# Reading a nanobody's interface with a DUF5666 domain

## The surface being covered

The patch of target studied here is built mostly from strands, with a few loop residues at its edges. It is a mixed surface: acidic and basic side chains stand among bare glycines, and proline, phenylalanine, valine and tryptophan offer greasier ground. The target is a DUF5666 domain-containing protein from Corallococcus llansteffanensis, and the binder is a nanobody, a single antibody domain that reaches its target mainly through three loops, CDR1 to CDR3.

Both the structures and the binding outcomes described here come from a structure prediction model; none has been measured.

Target sequence: MPLETPDFYGTVTMAEGQGFTVRDDDGVERPFVVAPTTRILRDGKRVARAQLHEGVQVHTTYGERLGTWVATDVEIYSGTPSRDLTAAAAPAKR
Starting nanobody sequence: QVQLVETGGGLVQPGGSLRLSCTASGFDFSGAMMTWYRQAPGKQRELVAVINEEYGLINYTDSVRGRFTISRDNTKNMVYLQMNSLKPEDTAVYYCNVGISSSWGQGTQVTVSS

Modelled complex:
């Protein structure tokens, strides 16, 4: 059975090279690696990596490899995300 | 258990230098993403530098670029932060961390007195 895919919501605080960092609304800041397989998305469509820059809001799905969080999907969104986690009741069906 | 111990902080004049050290244990240090953060009084903790040699990643926040250098010694399970040309704005408690851990050490105080 595959494990649940871990994720992290926040605002990008640094993005250069093969990495970016994200700070959530509790002030927790996490670094992630952008691997060649990482998809950067906006509105479900792949966009250029340059759109991943300081100040954008992202939903990062990631895996662990050797003590490193490696992003699998980074979804860029606009607007302030709701802190009411009942919005998780509308997850995309797949 | 991840354990992180920061040392090397102190009181220094503007323009001075300090070298911070971080001893890490409780995880596979080779290949791990290691970071330095800092927190000034009344401010959020901010990322200062990151290193992951497997991905060729070395990066810094803009305010320290060119003055600070992150490095690591995998044989000693240590991470370093060489801090040159220190400014009063660099005054903070400095913490190291590993990318998969939410645990924090005590940190080490750096005070740059003008």
């Amino acid at each position: 059975m595959p494990l649940e895919t871990p994720d992290f919501y926040g605002t990008v605080t640094m993005a250069e090279g093969q990495g970016f960092t994200v700070r959530d609304d509790d002030g927790v800041e996490r670094p992630f690696v952008v691997a060649p397989t990482t998809r950067i998305l906006r509105d479900g469509k792949r966009v250029a990596r340059a759109q991943l820059h300081e100040g954008v809001q992202v939903h990062t799905t990631y895996g662990e490899r050797l003590g490193t969080w490696v992003a699998t999907d980074v979804e860029i969104y606009s607007g302030t995300p709701s802190r009411d986690l009942t919005a998780a009741a509308a997850p995309a069906k797949r | 258990q991840v354990q992180l111990v920061e040392t090397g902080g102190g009181l220094v004049q503007p323009g001075g230098s300090l070298r911070l050290s971080c001893t890490a244990s409780g995880f596979d240090f080779s290949g791990a993403m290691m970071t330095w953060y800092r927190q000034a009084p009344g401010k959020q903790r901010e990322l200062v530098a990151v290193i992951n040699e497997e991905y060729g990643l070395i990066n810094y926040t803009d305010s320290v670029r060119g003055r600070f250098t992150i490095s690591r010694d995998n044989t000693k399970n240590m991470v370093y932060l060489q801090m040159n040309s220190l400014k009063p704005e660099d005054t903070a408690v400095y913490y190291c961390n590993v990318g998969i851990s939410s645990s924090w050490g005590q940190g080490t105080q750096v005070t740059v007195s003008s």

Residues are numbered sequentially along each chain, not by an antibody scheme. On the target, the acids include Glu16, Glu29 and Glu64, the bases include Arg23, Arg30 and Arg65, and the greasier residues include Pro31, Val33, Leu66 and Trp69. The starting nanobody is the first incumbent, and the model does not place it on the target with confidence. Each mutant below changes the incumbent of the moment and replaces it only if it is predicted to bind better.

## The CDR2 turn and the CDR3 loop

What happens when a charged residue in CDR2 becomes a greasy one, through the substitution E54I?

Predicted binding is weaker, so the starting design remains the incumbent. The contacts cannot say why, because neither version is placed confidently enough for its contacts to be read. What is certain is the chemistry of the swap: Glu54 of the binder carries a negative charge, and isoleucine carries none.

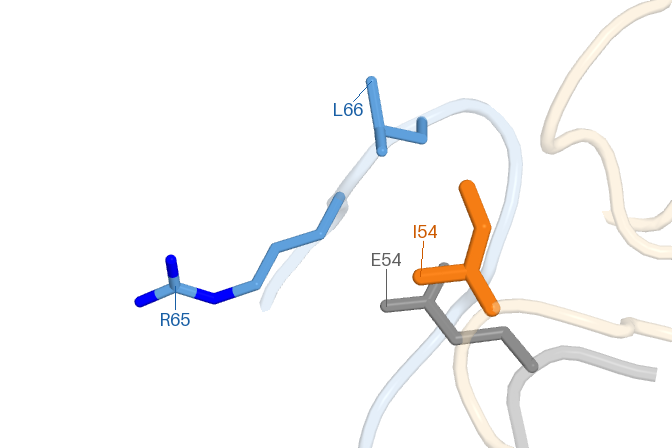
E54I in CDR2, with the old side chain in gray, the new one in orange and the target's Arg65 and Leu66 in blue. The close-ups each come from a single predicted structure, whose polar contacts are dashed; the text counts only contacts that most of the models share.

In CDR3, Gly99 has no side chain at all. What does adding a single methyl group, G99A, do?

The mutant is predicted to bind better and becomes the incumbent. There is no trusted set of earlier contacts to compare with, but Ala99 now rests against the target's Trp69. A small nonpolar side chain plausibly suits that large aromatic neighbor.

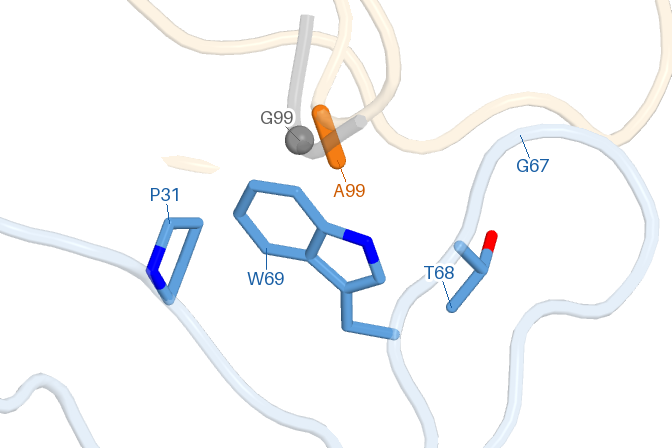
G99A in CDR3, shown with the target's Pro31, Gly67, Thr68 and Trp69.

Next door in CDR3, how does the incumbent respond when a greasy side chain gives way to a smaller, more polar one, I100T?

The substitution is predicted to be advantageous, and the mutant is the new incumbent. Ile100 lies against the target's Glu64 and Gly67. Thr100 keeps both contacts, extends to Thr68 and Trp69, and forms a hydrogen bond to Glu64. That bond probably helps, since isoleucine's side chain cannot make one. The gain comes despite a loss elsewhere: the binder's Tyr55 no longer touches Val70.

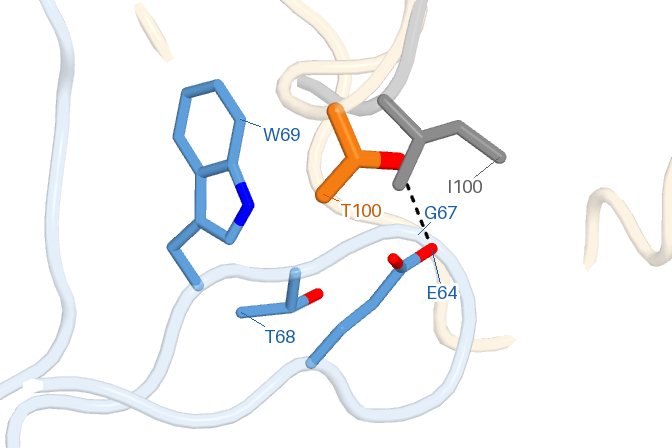
I100T in CDR3, shown with the target's Glu64, Gly67, Thr68 and Trp69.

## CDR2 along the strands

Tyr55 sits in CDR2. Does a larger aromatic residue, Y55W, change the picture?

Hardly: the substitution is predicted to be tolerated, with binding about the same, and the incumbent stays. Tyr55 packs against the target's Val33. Trp55 keeps that contact and adds Ala35. Both side chains are aromatic, which may be why the exchange costs so little, though the extra contact brings no clear gain.

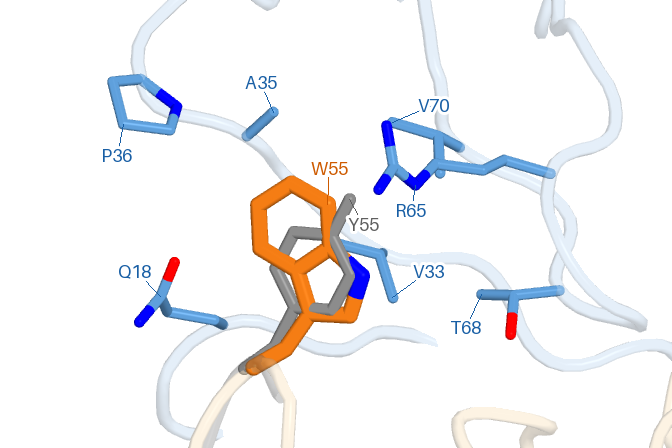
Y55W in CDR2, shown with target residues including Val33, Ala35, Arg65 and Val70.

One step along CDR2, what does G56N do by giving a bare position a polar side chain?

It is predicted to be harmless, leaving binding about level, and the incumbent is kept. Neither Gly56 nor Asn56 has a steady contact with the target. A side chain that meets nothing on the target would be expected to matter little to binding.

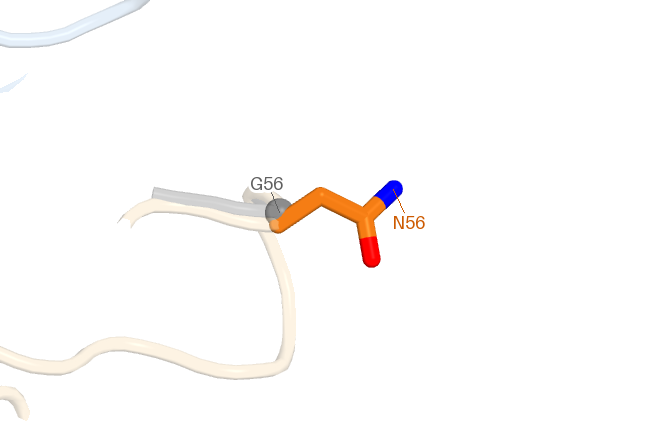
G56N in CDR2, where no target residue is close enough to be drawn.

Back at position 55, what if the aromatic ring is exchanged for a long, positively charged side chain, Y55R?

Predicted binding is far weaker, and the incumbent stands. Tyr55 has its contact with Val33, while the model finds no placement for Arg55 that it trusts, so there are no new contacts to weigh. The likely problem is the loss of an aromatic, largely nonpolar surface beside a valine, with a full charge in its place.

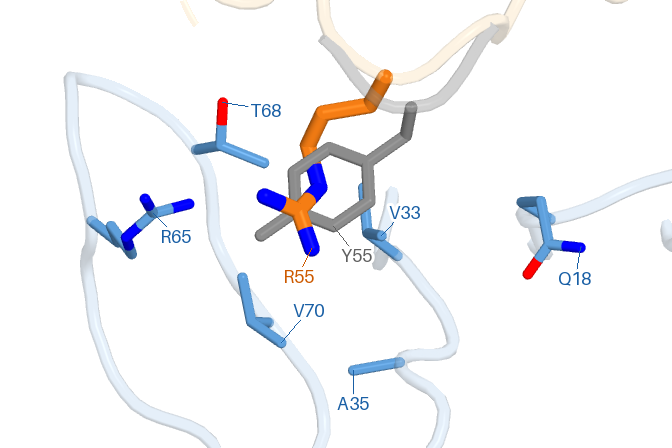
Y55R in CDR2, shown with target residues including Gln18, Val33, Arg65 and Val70.

Leu57 is the next CDR2 residue to change. Can an acid, L57D, stand in for it?

The mutant is predicted to bind much more weakly, so the incumbent remains. Leu57 packs against the target's Gln18 and Gly19. Asp57 packs against Gly17 and Gln18, and its side chain forms hydrogen bonds to the backbone of Gln18 and Gly19. Elsewhere, the binder's Met33 gains Val33, but Tyr37 loses its packing on Glu29 and Asn52 loses a hydrogen bond to Thr68. New hydrogen bonds evidently do not guarantee a better prediction; a charge probably suits this spot less well than a nonpolar side chain.

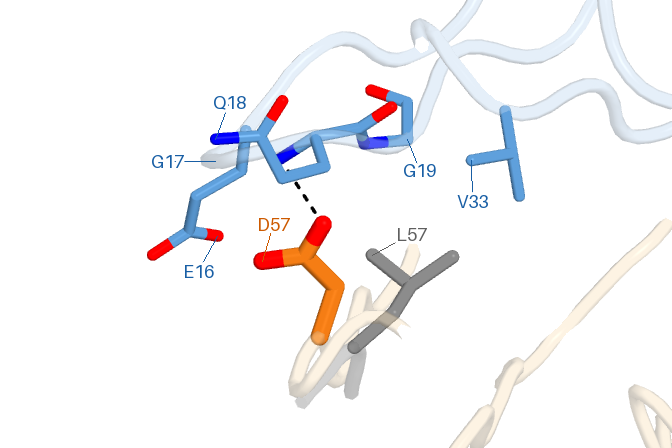
L57D in CDR2, shown with the target's Glu16, Gly17, Gln18, Gly19 and Val33.

## CDR3 beside Gly67 and Trp69

Alanine now occupies position 99. What does a much longer nonpolar side chain, A99M, do there?

It is predicted to be very damaging, and the incumbent keeps alanine. Ala99 makes only light contact with the target's Pro31, Gly67 and Trp69. With Met99 the model no longer settles on a trustworthy position for the residue. Since both side chains are nonpolar, size is the likelier culprit.

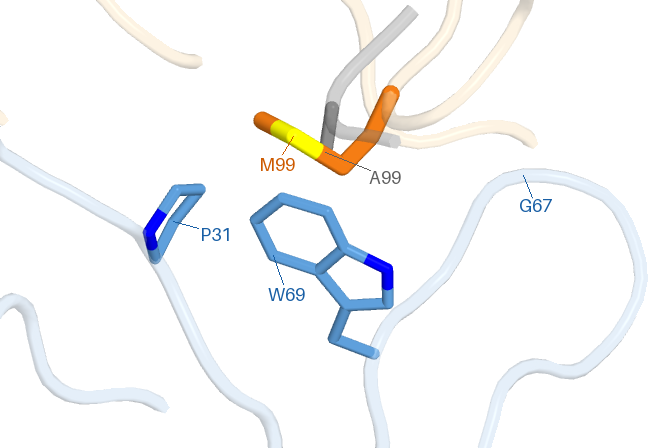
A99M in CDR3, shown with the target's Pro31, Gly67 and Trp69.

Threonine and serine both carry a hydroxyl group. Is the smaller one, T100S, an adequate substitute?

Not by this prediction: the mutant is expected to bind far worse, and the incumbent holds. Thr100 bonds to Glu64 and packs against Glu64, Gly67, Thr68 and Trp69, whereas Ser100 retains only Trp69. Met33 gains Val33 and Ala99 gains firmer packing on Trp69, but the binder's Val50 loses Pro31. Serine could in principle form the same hydrogen bond, yet the model does not show it; its smaller size may leave too little contact.

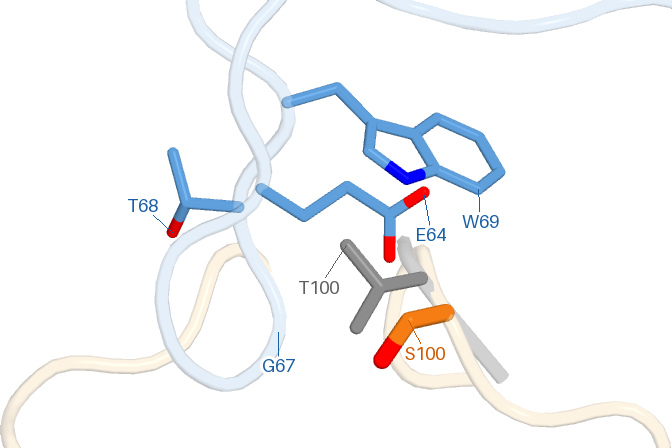
T100S in CDR3, shown with the target's Glu64, Gly67, Thr68 and Trp69.

## The far end of CDR2, and CDR3 again

Asn59 lies toward the end of CDR2. What follows from N59D, which keeps the size almost unchanged but adds a negative charge?

Predicted binding is weaker, and the incumbent is retained. Asn59 packs against the target's Met14, while Asp59 packs against Glu16 instead. The binder's own Arg65 loses its salt bridge with that same Glu16, and Tyr37 loses Glu29. Placing one acid beside another is probably unfavorable.

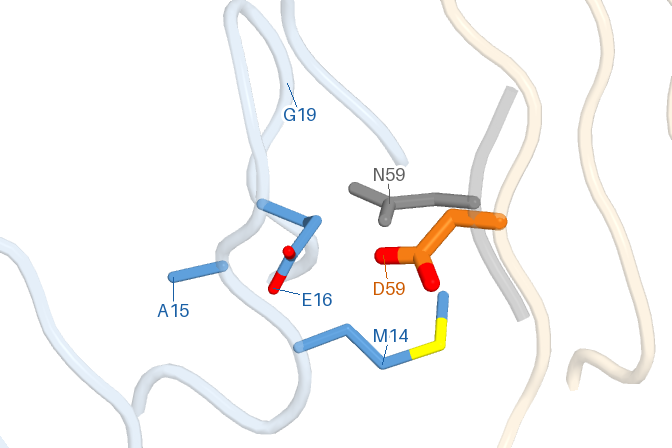
N59D in CDR2, shown with the target's Met14, Ala15, Glu16 and Gly19.

Val98 opens this stretch of CDR3. Will a polar residue, V98N, serve in its place?

The substitution is predicted to be severely harmful, so the incumbent is unchanged. Val98 packs against the target's Gly67; Asn98 merely grazes it. Leu47, in the binder's framework, also loses its contact with Thr21. A polar side chain seems a poor replacement for a nonpolar one here.

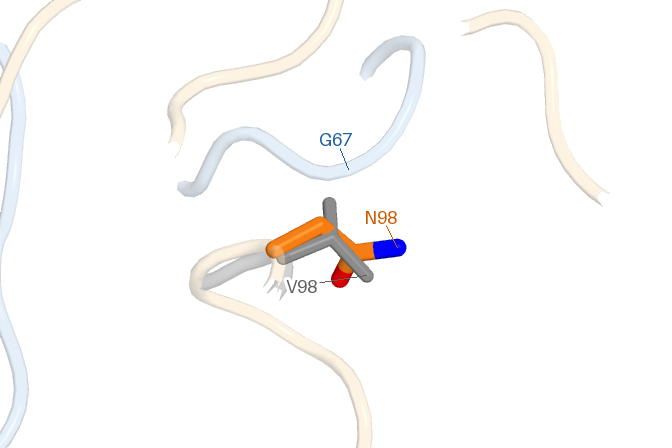
V98N in CDR3, shown with the target's Gly67.

At position 100, what does a bulkier and wholly nonpolar side chain, T100L, offer?

The mutant is predicted to bind more weakly, and threonine stays in the incumbent. Leu100 packs only against Gly67, giving up Thr68, Trp69 and both the packing and the hydrogen bond at Glu64. Neighbors pick up contacts, with Tyr55 reaching Val70 and Ala99 packing on Gly67 and Trp69, but the prediction still falls. Leucine's side chain cannot form a hydrogen bond with Glu64, which probably counts against it.

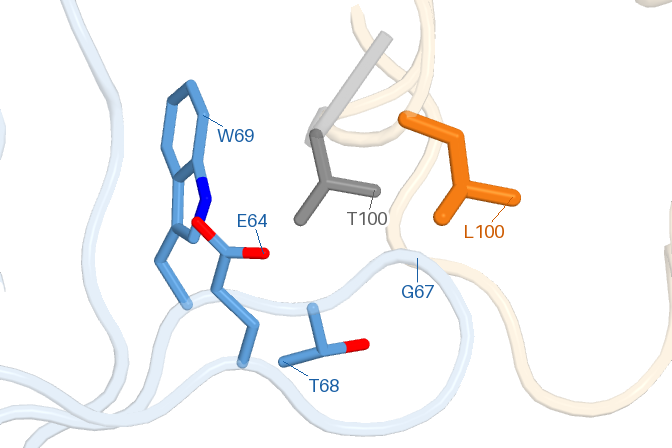
T100L in CDR3, shown with the target's Glu64, Gly67, Thr68 and Trp69.

## Between the two loops

How much does the incumbent depend on having any side chain at position 55, if Y55G removes it?

A great deal, it appears: the substitution is predicted to be highly damaging, and the incumbent keeps its tyrosine. The packing of Tyr55 on Val33 has no counterpart, because Gly55 is not placed with confidence. Glycine has no side chain to offer that valine, which is the simplest likely reason.

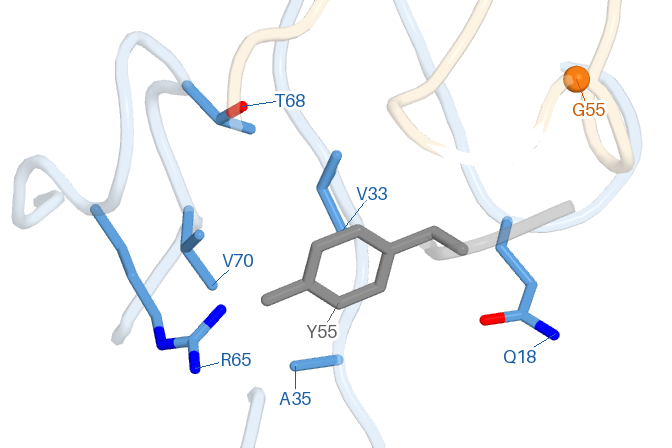
Y55G in CDR2, with the variant laid onto the earlier design's pose beside target residues including Val33, Arg65 and Val70.

And at position 99, does proline, A99P, make a workable alternative to alanine?

Predicted binding is much weaker, and the incumbent carries on. Pro99 packs against Trp69, whereas Ala99 lightly touches Pro31, Gly67 and Trp69. The neighboring Thr100 also loses its packing on Thr68. Proline is bulkier than alanine, so limited room may again be the issue, although the contacts do not prove it.

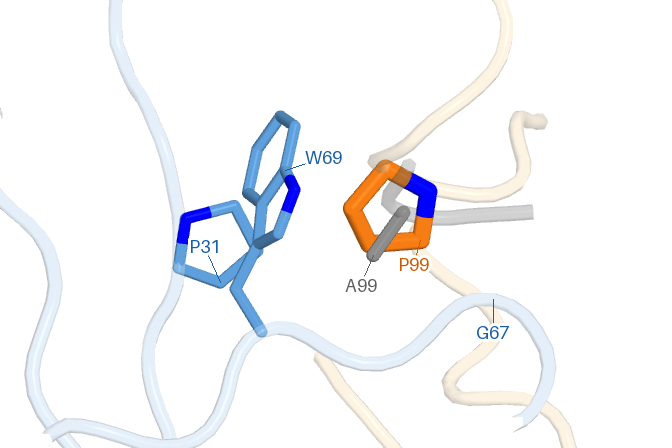
A99P in CDR3, shown with the target's Pro31, Gly67 and Trp69.

At position 57, what if the replacement is polar but uncharged, L57Q?

It is predicted to be harmful, and the incumbent retains leucine. Leu57 packs on Gln18 and Gly19; Gln57 keeps only Gly19, though its side chain gains a hydrogen bond to the backbone of Phe32. Met33 gains Val33 as Tyr37 loses Glu29. The added bond does not rescue the prediction, perhaps because the position favors a nonpolar side chain.

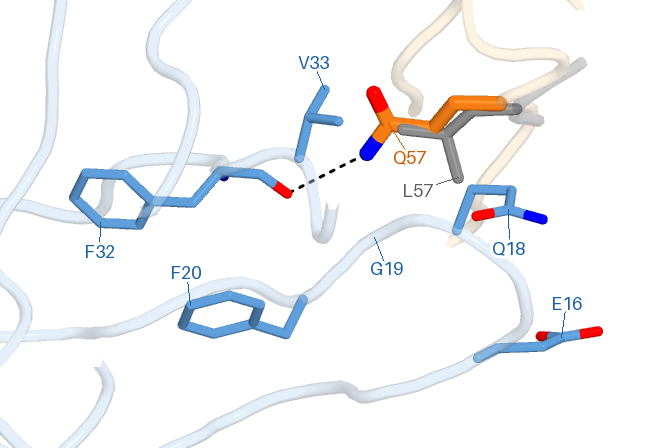
L57Q in CDR2, shown with target residues including Gln18, Gly19, Phe32 and Val33.

Threonine is close to valine in size. Does that make V98T a gentle exchange?

No, the mutant is predicted to bind far more weakly, so Val98 remains in the incumbent. Thr98 only skims Gly67, where Val98 packs. Met33 gains Val33, and Ala99 gains a backbone-to-backbone hydrogen bond with Gly67, while Tyr37 loses Glu29. With size nearly matched, the added polarity is the likelier difficulty.

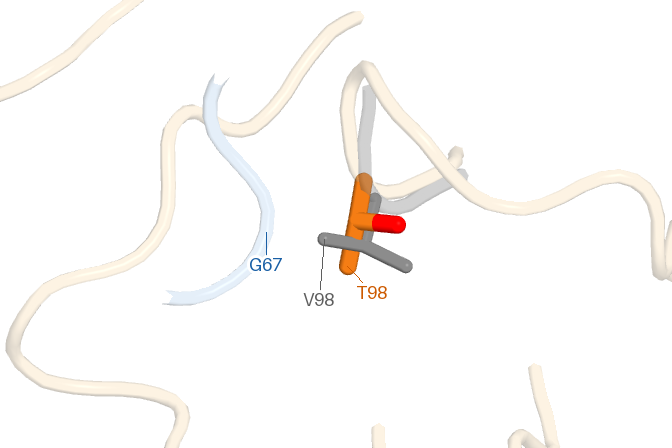
V98T in CDR3, shown with the target's Gly67.

## CDR2 and its neighbor CDR1

Histidine also has an aromatic ring, though a smaller and more polar one. How does Y55H fare?

It is predicted to bind worse, and the incumbent keeps Tyr55. His55 still packs on Val33, so that contact alone does not explain the result. The recorded change is next door: the binder's Glu54 loses its salt bridge with the target's Arg65. Losing that pairing of opposite charges probably contributes.

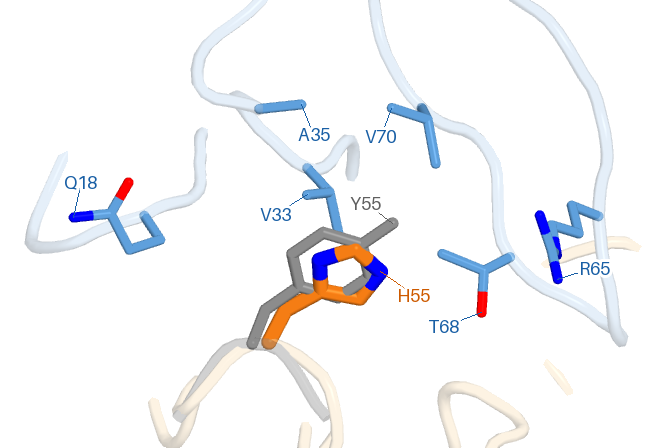
Y55H in CDR2, shown with target residues including Gln18, Val33, Ala35 and Arg65.

What does position 57 make of L57I, a change of shape that alters neither charge nor polarity?

The substitution is predicted to be helpful, and the mutant becomes the incumbent. Ile57 packs against the same Gln18 and Gly19 as Leu57, and Tyr55 gains Gln18. Keeping a nonpolar side chain fits the pattern at this position, but the contacts only partly explain why isoleucine should surpass leucine.

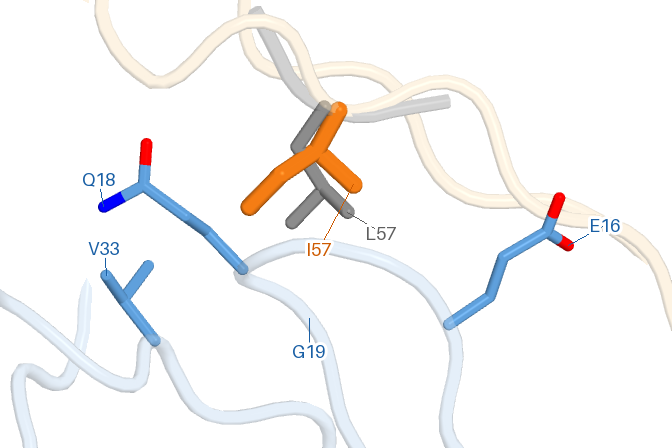
L57I in CDR2, shown with the target's Glu16, Gln18, Gly19 and Val33.

In CDR1, Gly31 stands near the target's loop. What does an acidic side chain, G31D, add?

Very little: it is predicted to be tolerated, with binding about the same, and the incumbent stays as it is. Gly31 lightly touches Leu66 and Thr68, while Asp31 packs against Leu66 alone. One contact firms up as another goes, which may be why the balance barely moves.

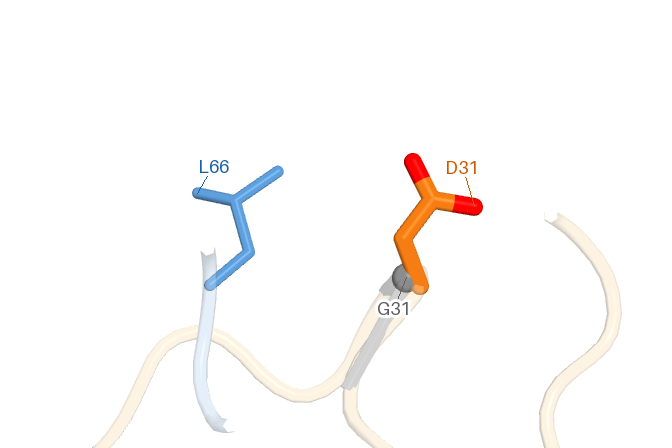
G31D in CDR1, shown with the target's Leu66.

## The design that emerges

The best design carries three substitutions, G99A, I100T and L57I, and is predicted to bind far better than the starting nanobody. Its modelled placement is now confident.

Final nanobody sequence: QVQLVETGGGLVQPGGSLRLSCTASGFDFSGAMMTWYRQAPGKQRELVAVINEEYGIINYTDSVRGRFTISRDNTKNMVYLQMNSLKPEDTAVYYCNVATSSSWGQGTQVTVSS

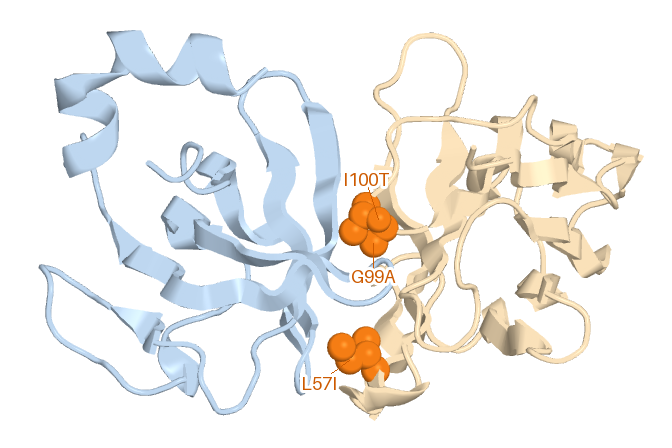
The whole final complex, with the target in pale blue, the binder in pale orange and the side chains that differ from the start as orange spheres.

## What this target wants from a binder

The predictions favor a precise CDR3. Position 98 calls for a nonpolar side chain against Gly67, since both polar replacements fare far worse. Position 99 favors alanine: glycine is predicted to be weaker, and methionine and proline much weaker. Position 100 favors threonine, the only residue tried there that is seen bonding to Glu64.

In CDR2, position 55 wants a large aromatic residue near Val33. Tyrosine and tryptophan are predicted to perform alike, histidine falls short, and arginine and glycine fall much further. Position 57 wants a nonpolar side chain over Gln18 and Gly19, with isoleucine ahead of leucine; polar or acidic replacements are best avoided, even when they form new hydrogen bonds.

Charge needs matching to its surroundings. The binder's Glu54 pairs with the target's Arg65, and its Arg65 with the target's Glu16, so both look worth keeping, though only Glu54 is itself tested. An extra acid at position 59, near Glu16, is best avoided. The binder's Asp62 sits close to the target's Glu54, a like-charge pairing that remains untested.

Met33, Tyr37, Leu47, Val50 and Asn52 also contribute modelled contacts, but none is varied, so their individual importance is unknown. Positions 31 and 56 appear permissive to the one substitution tried at each.